Biochemist: What are the two sequences?

Structural biologist: The target is a putative transcriptional regulator: MNKKYNLFPKLIECRELLGYTQSDMADIAGVSPETYKKHERGLFDFRLTEMLAIQENVNDELQTNLTLDELFRIEKIV

The starting binder is an antibody Fv: VH: EVQLVESGGGLVQPGGSLRLSCAASGFTFLLYPMHWVRQAPGKGLEWVGWILASSGKTDYADSVKGRFTISADTSKNTAYLQMNSLRAEDTAVYYCARGWGRFRYWGQGTLVTVSS VL: DIQMTQSPSSLSASVGDRVTITCRASQDISGRLAWYQQKPGKAPKLLIYSASYLQSGVPSRFSGSGSGTDFTLTISSLQPEDFATYYCQQSKSKLRTFGQGTKVEIK

A model of the two together, with the target as the first chain:
Amino acid sequence: MNKKYNLFPKLIECRELLGYTQSDMADIAGVSPETYKKHERGLFDFRLTEMLAIQENVNDELQTNLTLDELFRIEKIV
Amino acid sequence: EVQLVESGGGLVQPGGSLRLSCAASGFTFLLYPMHWVRQAPGKGLEWVGWILASSGKTDYADSVKGRFTISADTSKNTAYLQMNSLRAEDTAVYYCARGWGRFRYWGQGTLVTVSS
Amino acid sequence: DIQMTQSPSSLSASVGDRVTITCRASQDISGRLAWYQQKPGKAPKLLIYSASYLQSGVPSRFSGSGSGTDFTLTISSLQPEDFATYYCQQSKSKLRTFGQGTKVEIK
């Protein structure tokens, strides 16, 4: 568990804006819902292929050009 | 440009079968569930079911379970609705729609009439 | 299954009136609600998603609000082109459901 970081603030913002559940995100990424929940909690790293699928969906749905860095950024608390 | 085009509607007798198609273009087909939504004449919208082509996951409304099957052909970017054991109450305009939390894109619909 | 109940089933209003349509879910849907407008012979058109976010290209007189189980679509100043049937739809469940619709007639 990575308590020093605000984990994936932009990813979560986009998920909530689009009305996606974590289960929806799991389906986009091609993983189980349980695995996706662990990703957002920082317990397991996203694989590159998972991130690319999420990026394409989010950018198309929001009509944006977010980079992987922007979308999957973690922010250090303090 | 995202486009969804339904086809395959027509007149069919009760107990018959019909297959509808939804040809999709302008987006990455595998990343979005495709939905079927129907509307009986003068009635409201009824969700029928969905498929996510990348996994093959489907779900159906109780009213059509066991009679309808949704499939997809990713090489053609096309979703299908196979309708079996058709009943008069299945008479409706059938729409396909794309989306996870919202249906931003809809086809124009195809009419299915189930009548003797 | 999550049931969606709209109220009223129909209403009549004059051009310029403020119109309010409500949608009640049978359980908490975490704001995963969309509103659609449908005119006769046409496919539904998305107006509002995630309860309160206006879809691009939709006039600002449309707004959505609510949380939990109770949601509202408001048209602040009804126009002649707003004569239509309006539907809410939840996406909390993979089994999507629509409200029964509200027909808005302009007097």

Numbering is sequential along each chain. HC and LC mark heavy- and light-chain residues; the others are the target's. Every structure and change in binding here is computed, not measured.

Biochemist: Where is the site?

Structural biologist: It is mostly helical, with Tyr20, Ile28 and Ala53 offering nonpolar surface among the acidic Asp24, Asp27, Glu56, Asp60 and Glu61.

Biochemist: What comes of HC leucine 52 to asparagine with HC tryptophan 100 to lysine?

Structural biologist: Predicted affinity decreases. In the parent sequence, HC Leu52 in CDR-H2 rests on Asp27, and HC Trp100 in CDR-H3 covers Tyr20, Asp24, Asp27 and Ile28. The variant has no reliable pose, but lysine plausibly covers that surface poorly.

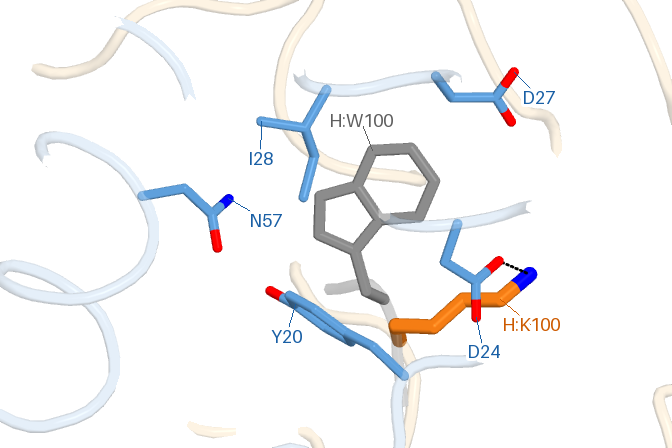
HC tryptophan 100 to lysine near Tyr20, Asp24, Asp27 and Ile28, with the old side chain gray, the new orange and target residues blue. In every panel, a dashed line is a polar contact in that particular model; the description keeps to bonds found in a majority of the models.

Biochemist: And HC tyrosine 32 to glutamate with HC glycine 101 to proline?

Structural biologist: They are strongly disfavored by the calculation. HC Tyr32 in CDR-H1 lies against Asn57 and Glu61 and hydrogen-bonds to Asp60, while HC Gly101 skims Leu18 through Tyr20. The new pose is uncertain; glutamate may repel the acids, and proline may strain the loop.

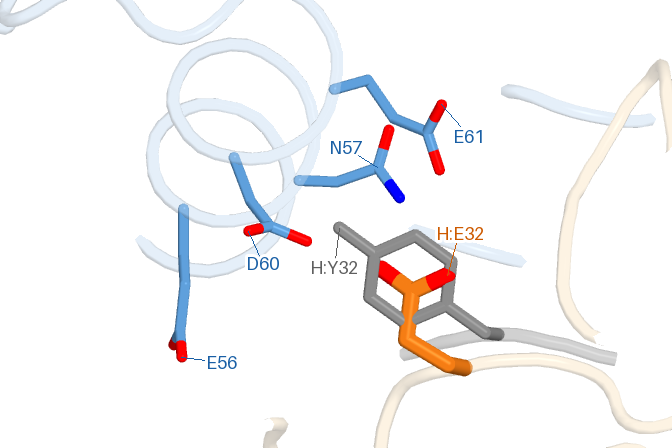
HC tyrosine 32 to glutamate, overlaid on the parent pose near Asn57, Asp60 and Glu61.

Biochemist: HC tyrosine 32 to asparagine, with HC arginine 98 to asparagine?

Structural biologist: Predicted affinity decreases sharply, again without a dependable pose. The pair removes both the ring and the charge that pairs with Asp60 and Glu61.

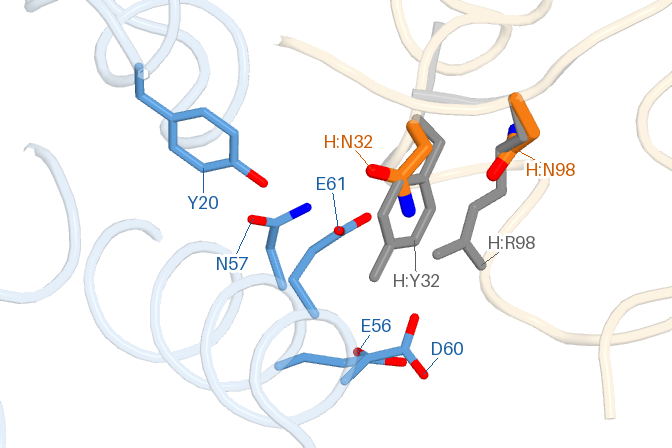
HC tyrosine 32 and HC arginine 98 to asparagine, overlaid on the parent pose near Asp60 and Glu61.

Biochemist: What about HC leucine 52 to threonine and HC tryptophan 100 to phenylalanine?

Structural biologist: This is predicted to strengthen binding greatly, and becomes the parent sequence. HC Phe100 keeps tryptophan's packing partners and adds a backbone hydrogen bond to Glu61, while HC Thr52 only grazes Asp27. Smaller side chains may let the loops settle better, though LC Ser50 loses its bond to Leu17.

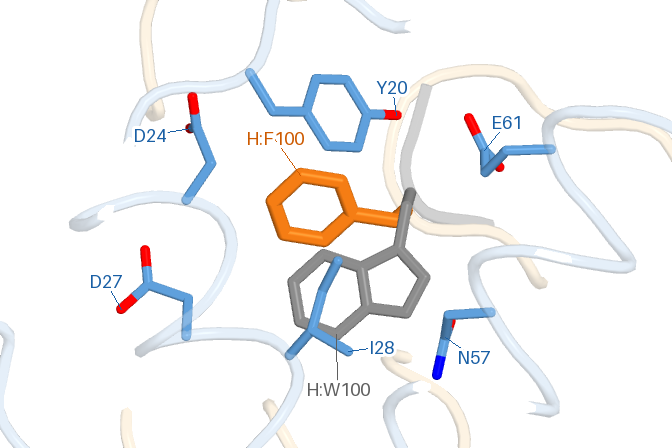
HC tryptophan 100 to phenylalanine beside Tyr20, Ile28 and Glu61, with the old binder overlaid on the new pose.

Biochemist: HC lysine 57 to histidine, plus HC glycine 99 to asparagine?

Structural biologist: The calculation disfavors them. HC Asn99 hydrogen-bonds to Asp60, which glycine hardly reaches, but the largely neutral HC His57 gives up lysine's salt bridge to Asp27. That loss, or glycine's flexibility, may outweigh the gain.

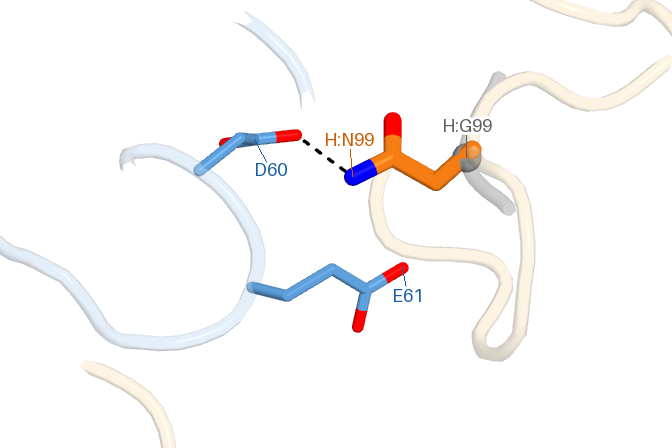
HC glycine 99 to asparagine near Asp60 and Glu61.

Biochemist: How do HC leucine 31 to asparagine and LC lysine 94 to arginine fare?

Structural biologist: They are predicted to weaken binding considerably. HC Asn31 hydrogen-bonds to Glu56, but leucine's packing on the target's Leu52, Ala53 and Glu56 disappears, as does a backbone bond to Asn57. In CDR-L3, LC Arg94 fails to keep lysine's salt bridge to Asp27.

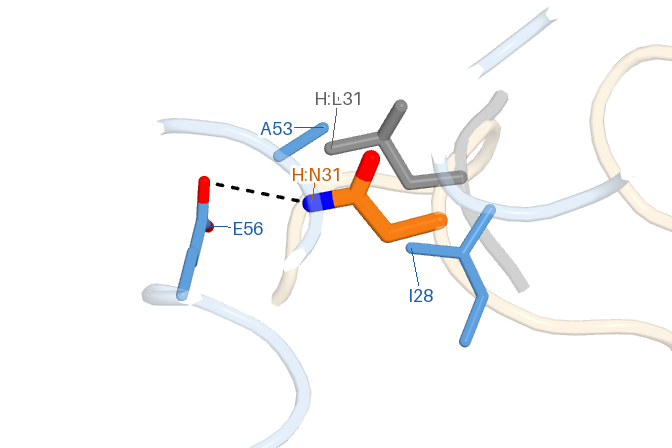
HC leucine 31 to asparagine near Ala53 and Glu56, with the old binder overlaid on the new pose.

Biochemist: And HC serine 54 to aspartate with LC arginine 32 to tryptophan?

Structural biologist: Predicted affinity decreases. HC Asp54 improves on serine's faint contact, touching Gly30 and bonding through its backbone to Asp27. But LC Trp32, lying on Gly19 and Thr21, forfeits arginine's Asp24 salt bridge and Gly19 hydrogen bond. Both substitutions make the binder more negative, which probably suits this acidic site poorly.

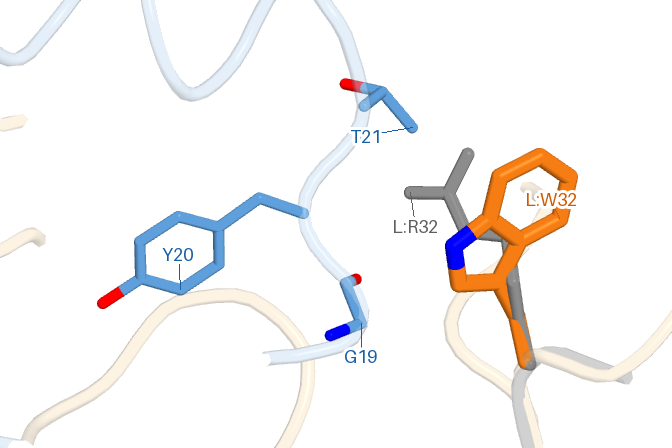
LC arginine 32 to tryptophan near Gly19, Tyr20 and Thr21, with the old binder overlaid on the new pose.

Biochemist: HC proline 33 to isoleucine, alongside HC arginine 102 to methionine?

Structural biologist: These are favored by the calculation and carried forward. Proline just brushes Asn57, whereas HC Ile33 packs against Ile28, a good hydrophobic match. HC Met102 stays on Glu61 without arginine's hydrogen bonds. HC Thr52 gains a bond to the Asp27 backbone, and HC Gly101 one to Tyr20.

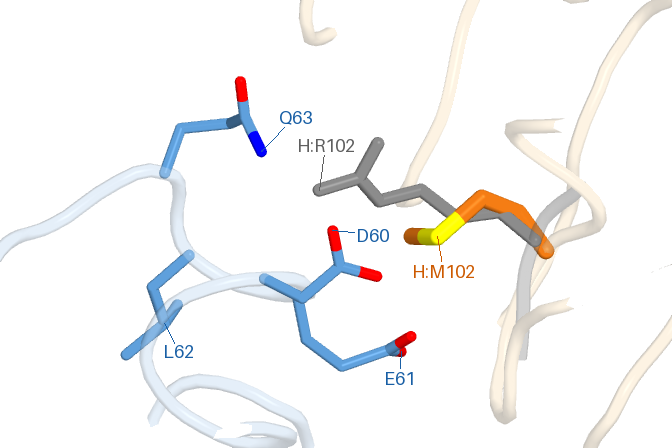
HC arginine 102 to methionine near Asp60, Glu61 and Gln63.

Biochemist: What of HC tyrosine 32 to alanine and HC arginine 104 to threonine?

Structural biologist: Predicted affinity decreases steeply. Tyrosine, by now packed on and bonded to Glu56, gives way to a methyl group with no lasting contact. HC Thr104 loses arginine's Asp60 salt bridge and Gln63 packing. A new bridge from HC Arg98 to Glu56 apparently cannot compensate.

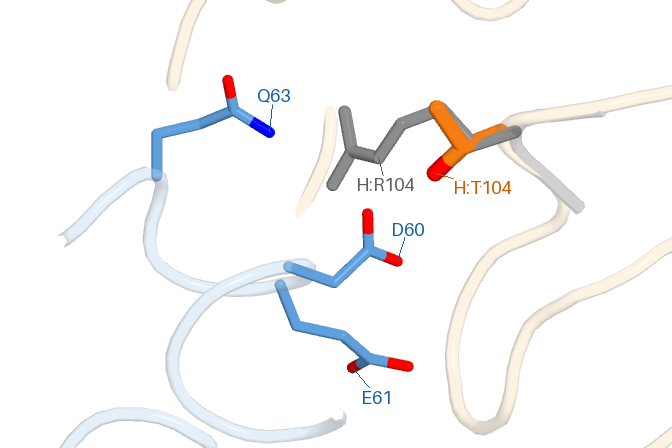
HC arginine 104 to threonine near Asp60, Glu61 and Gln63.

Biochemist: HC glycine 101 to glutamine, with LC lysine 94 to arginine?

Structural biologist: The pair is predicted to weaken binding. HC Gln101 adds bonds to Leu18 and Glu61 but loses glycine's backbone bond to Tyr20, and LC Arg32 slips off that ring, perhaps through crowding. LC Arg94 keeps the Asp27 bridge but drops lysine's bond to Ser23.

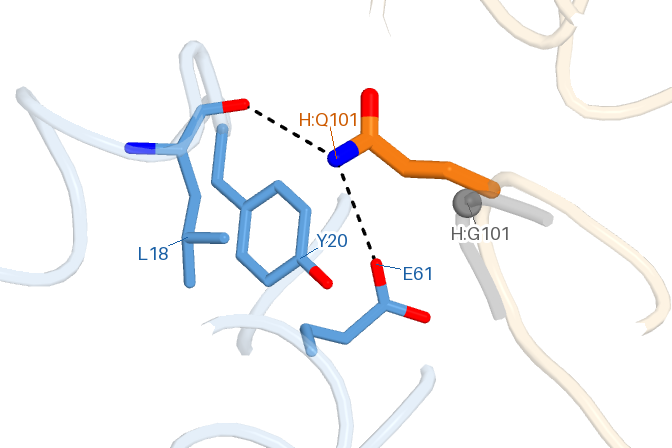
HC glycine 101 to glutamine near Leu18, Tyr20 and Glu61.

Biochemist: And HC isoleucine 33 to methionine with HC arginine 98 to lysine?

Structural biologist: The calculation strongly disfavors them. HC Met33 loses the packing on Ile28, and HC Lys98 the salt bridge to Asp60. Although each keeps its chemical class, shape and reach seem to matter.

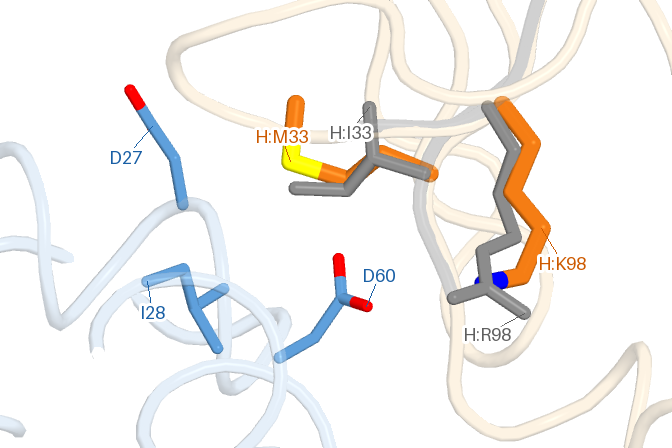
HC isoleucine 33 to methionine and HC arginine 98 to lysine near Asp27, Ile28 and Asp60.

Biochemist: HC serine 55 to asparagine, together with LC lysine 94 to arginine?

Structural biologist: Predicted affinity increases, making this the parent sequence. HC Asn55 keeps serine's contact with Gly30 and adds a hydrogen bond to its backbone. LC Arg94 holds Asp27 without the Ser23 bond, while HC Lys57 loses its bridge. The asparagine may be what helps, but neither substitution appears alone.

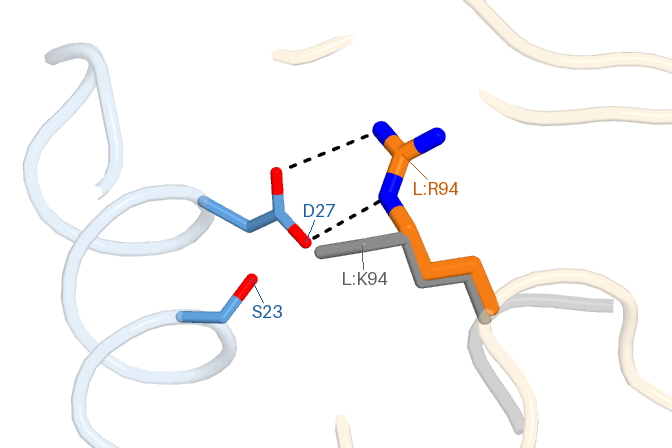
LC lysine 94 to arginine near Ser23 and Asp27.

Biochemist: What about HC leucine 31 to tyrosine and HC methionine 102 to arginine?

Structural biologist: They are predicted to weaken binding, although HC Tyr31 keeps leucine's contacts and HC Arg102 forms a salt bridge with Glu61. The cost may lie nearby: HC Ile33 leaves Ile28, and HC Thr52 and HC Phe100 lose hydrogen bonds.

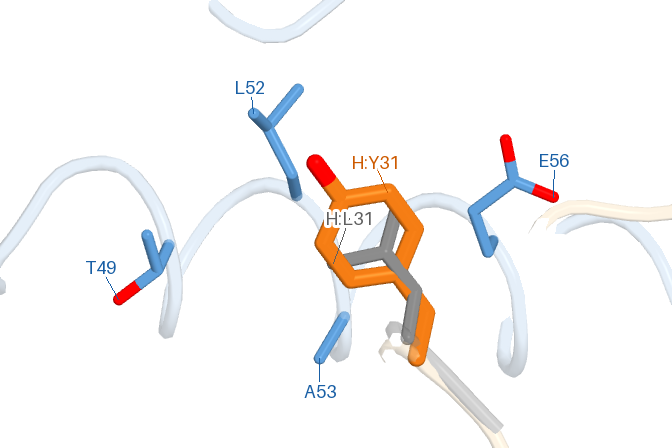
HC leucine 31 to tyrosine near the target's Thr49, Leu52, Ala53 and Glu56.

Biochemist: HC threonine 52 to leucine, with HC alanine 53 to glycine?

Structural biologist: This variant is disfavored by the calculation. Leucine has no hydroxyl to bond with the Asp27 backbone, and HC Ile33 again parts from Ile28. HC position 53 makes no stable contact either way.

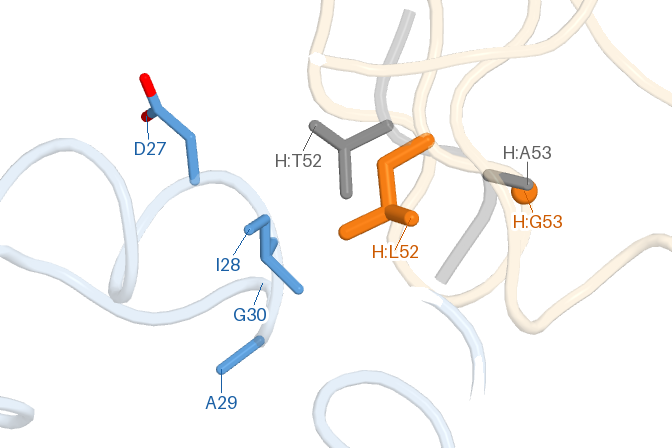
HC threonine 52 to leucine and HC alanine 53 to glycine near Asp27, Ile28 and Gly30.

Biochemist: And HC leucine 31 to arginine with HC asparagine 55 to histidine?

Structural biologist: Predicted affinity decreases markedly. Both new residues keep the old contacts, and HC Tyr32 leaves Asn57 while HC Lys57 regains Asp27. The contacts do not explain so large a drop.

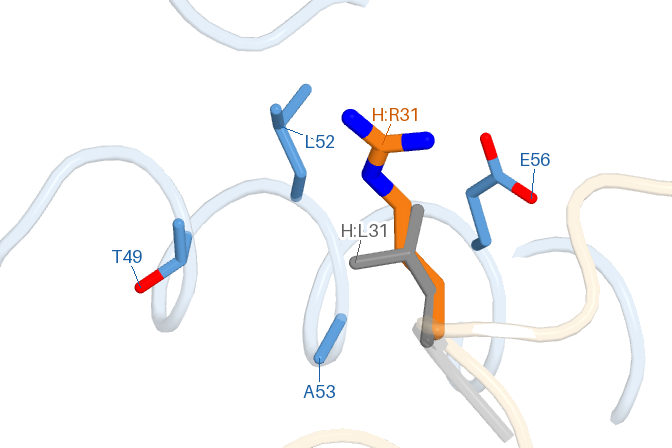
HC leucine 31 to arginine near the target's Leu52, Ala53 and Glu56.

Biochemist: HC leucine 31 to tyrosine, with HC threonine 52 to leucine?

Structural biologist: Together they are predicted to weaken binding greatly. HC Tyr31 retains leucine's partners, but HC Leu52 loses the Asp27 bond, and packing on Ile28 and Gly30 goes too. The extra bulk may unseat neighboring residues.

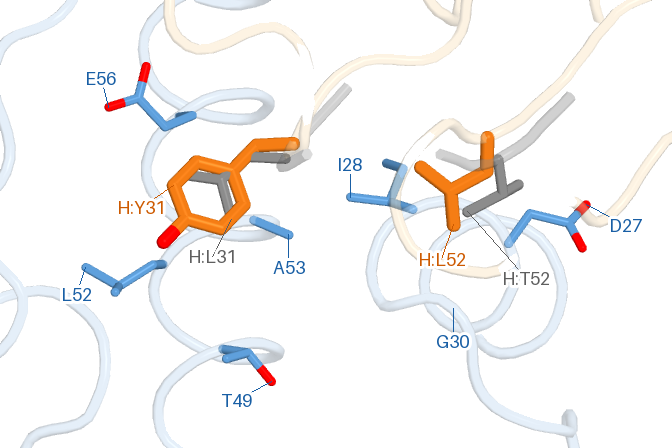
HC leucine 31 to tyrosine and HC threonine 52 to leucine near Asp27, Ile28, Ala53 and Glu56.

Biochemist: Which design comes out best?

Structural biologist: The one with HC Ile33, HC Thr52, HC Asn55, HC Phe100, HC Met102 and LC Arg94. Its interface is modelled with confidence, and its predicted affinity is far above the starting design's: VH: EVQLVESGGGLVQPGGSLRLSCAASGFTFLLYIMHWVRQAPGKGLEWVGWITASNGKTDYADSVKGRFTISADTSKNTAYLQMNSLRAEDTAVYYCARGFGMFRYWGQGTLVTVSS VL: DIQMTQSPSSLSASVGDRVTITCRASQDISGRLAWYQQKPGKAPKLLIYSASYLQSGVPSRFSGSGSGTDFTLTISSLQPEDFATYYCQQSKSRLRTFGQGTKVEIK

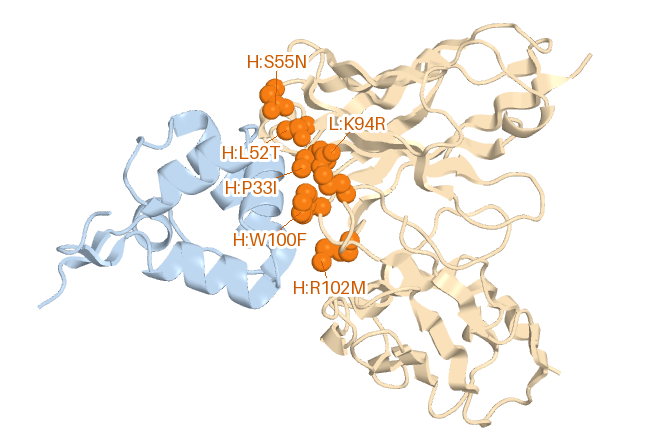
The final complex, with the target pale blue, the binder pale orange and side chains that differ from the start as orange spheres.

Biochemist: So what does this target want?

Structural biologist: The predictions favor fitted nonpolar packing: HC Phe100 over Tyr20 and Ile28, HC Ile33 on Ile28, HC Leu31 at Ala53, and HC Met102 along Glu61. They favor HC Tyr32 at Glu56, and the small polar HC Thr52 and HC Asn55 bonding to the target's backbone. Arginines meet the acids: HC Arg98 and HC Arg104 at Asp60, LC Arg32 at Asp24, and LC Arg94 at Asp27.

They disfavor added negative charge, losing the HC Tyr32 ring, replacing HC Leu31 or the CDR-H3 glycines, and extra bulk at HC position 52. Because the substitutions come in pairs, each single preference is an inference, and an added hydrogen bond or salt bridge does not guarantee better predicted binding.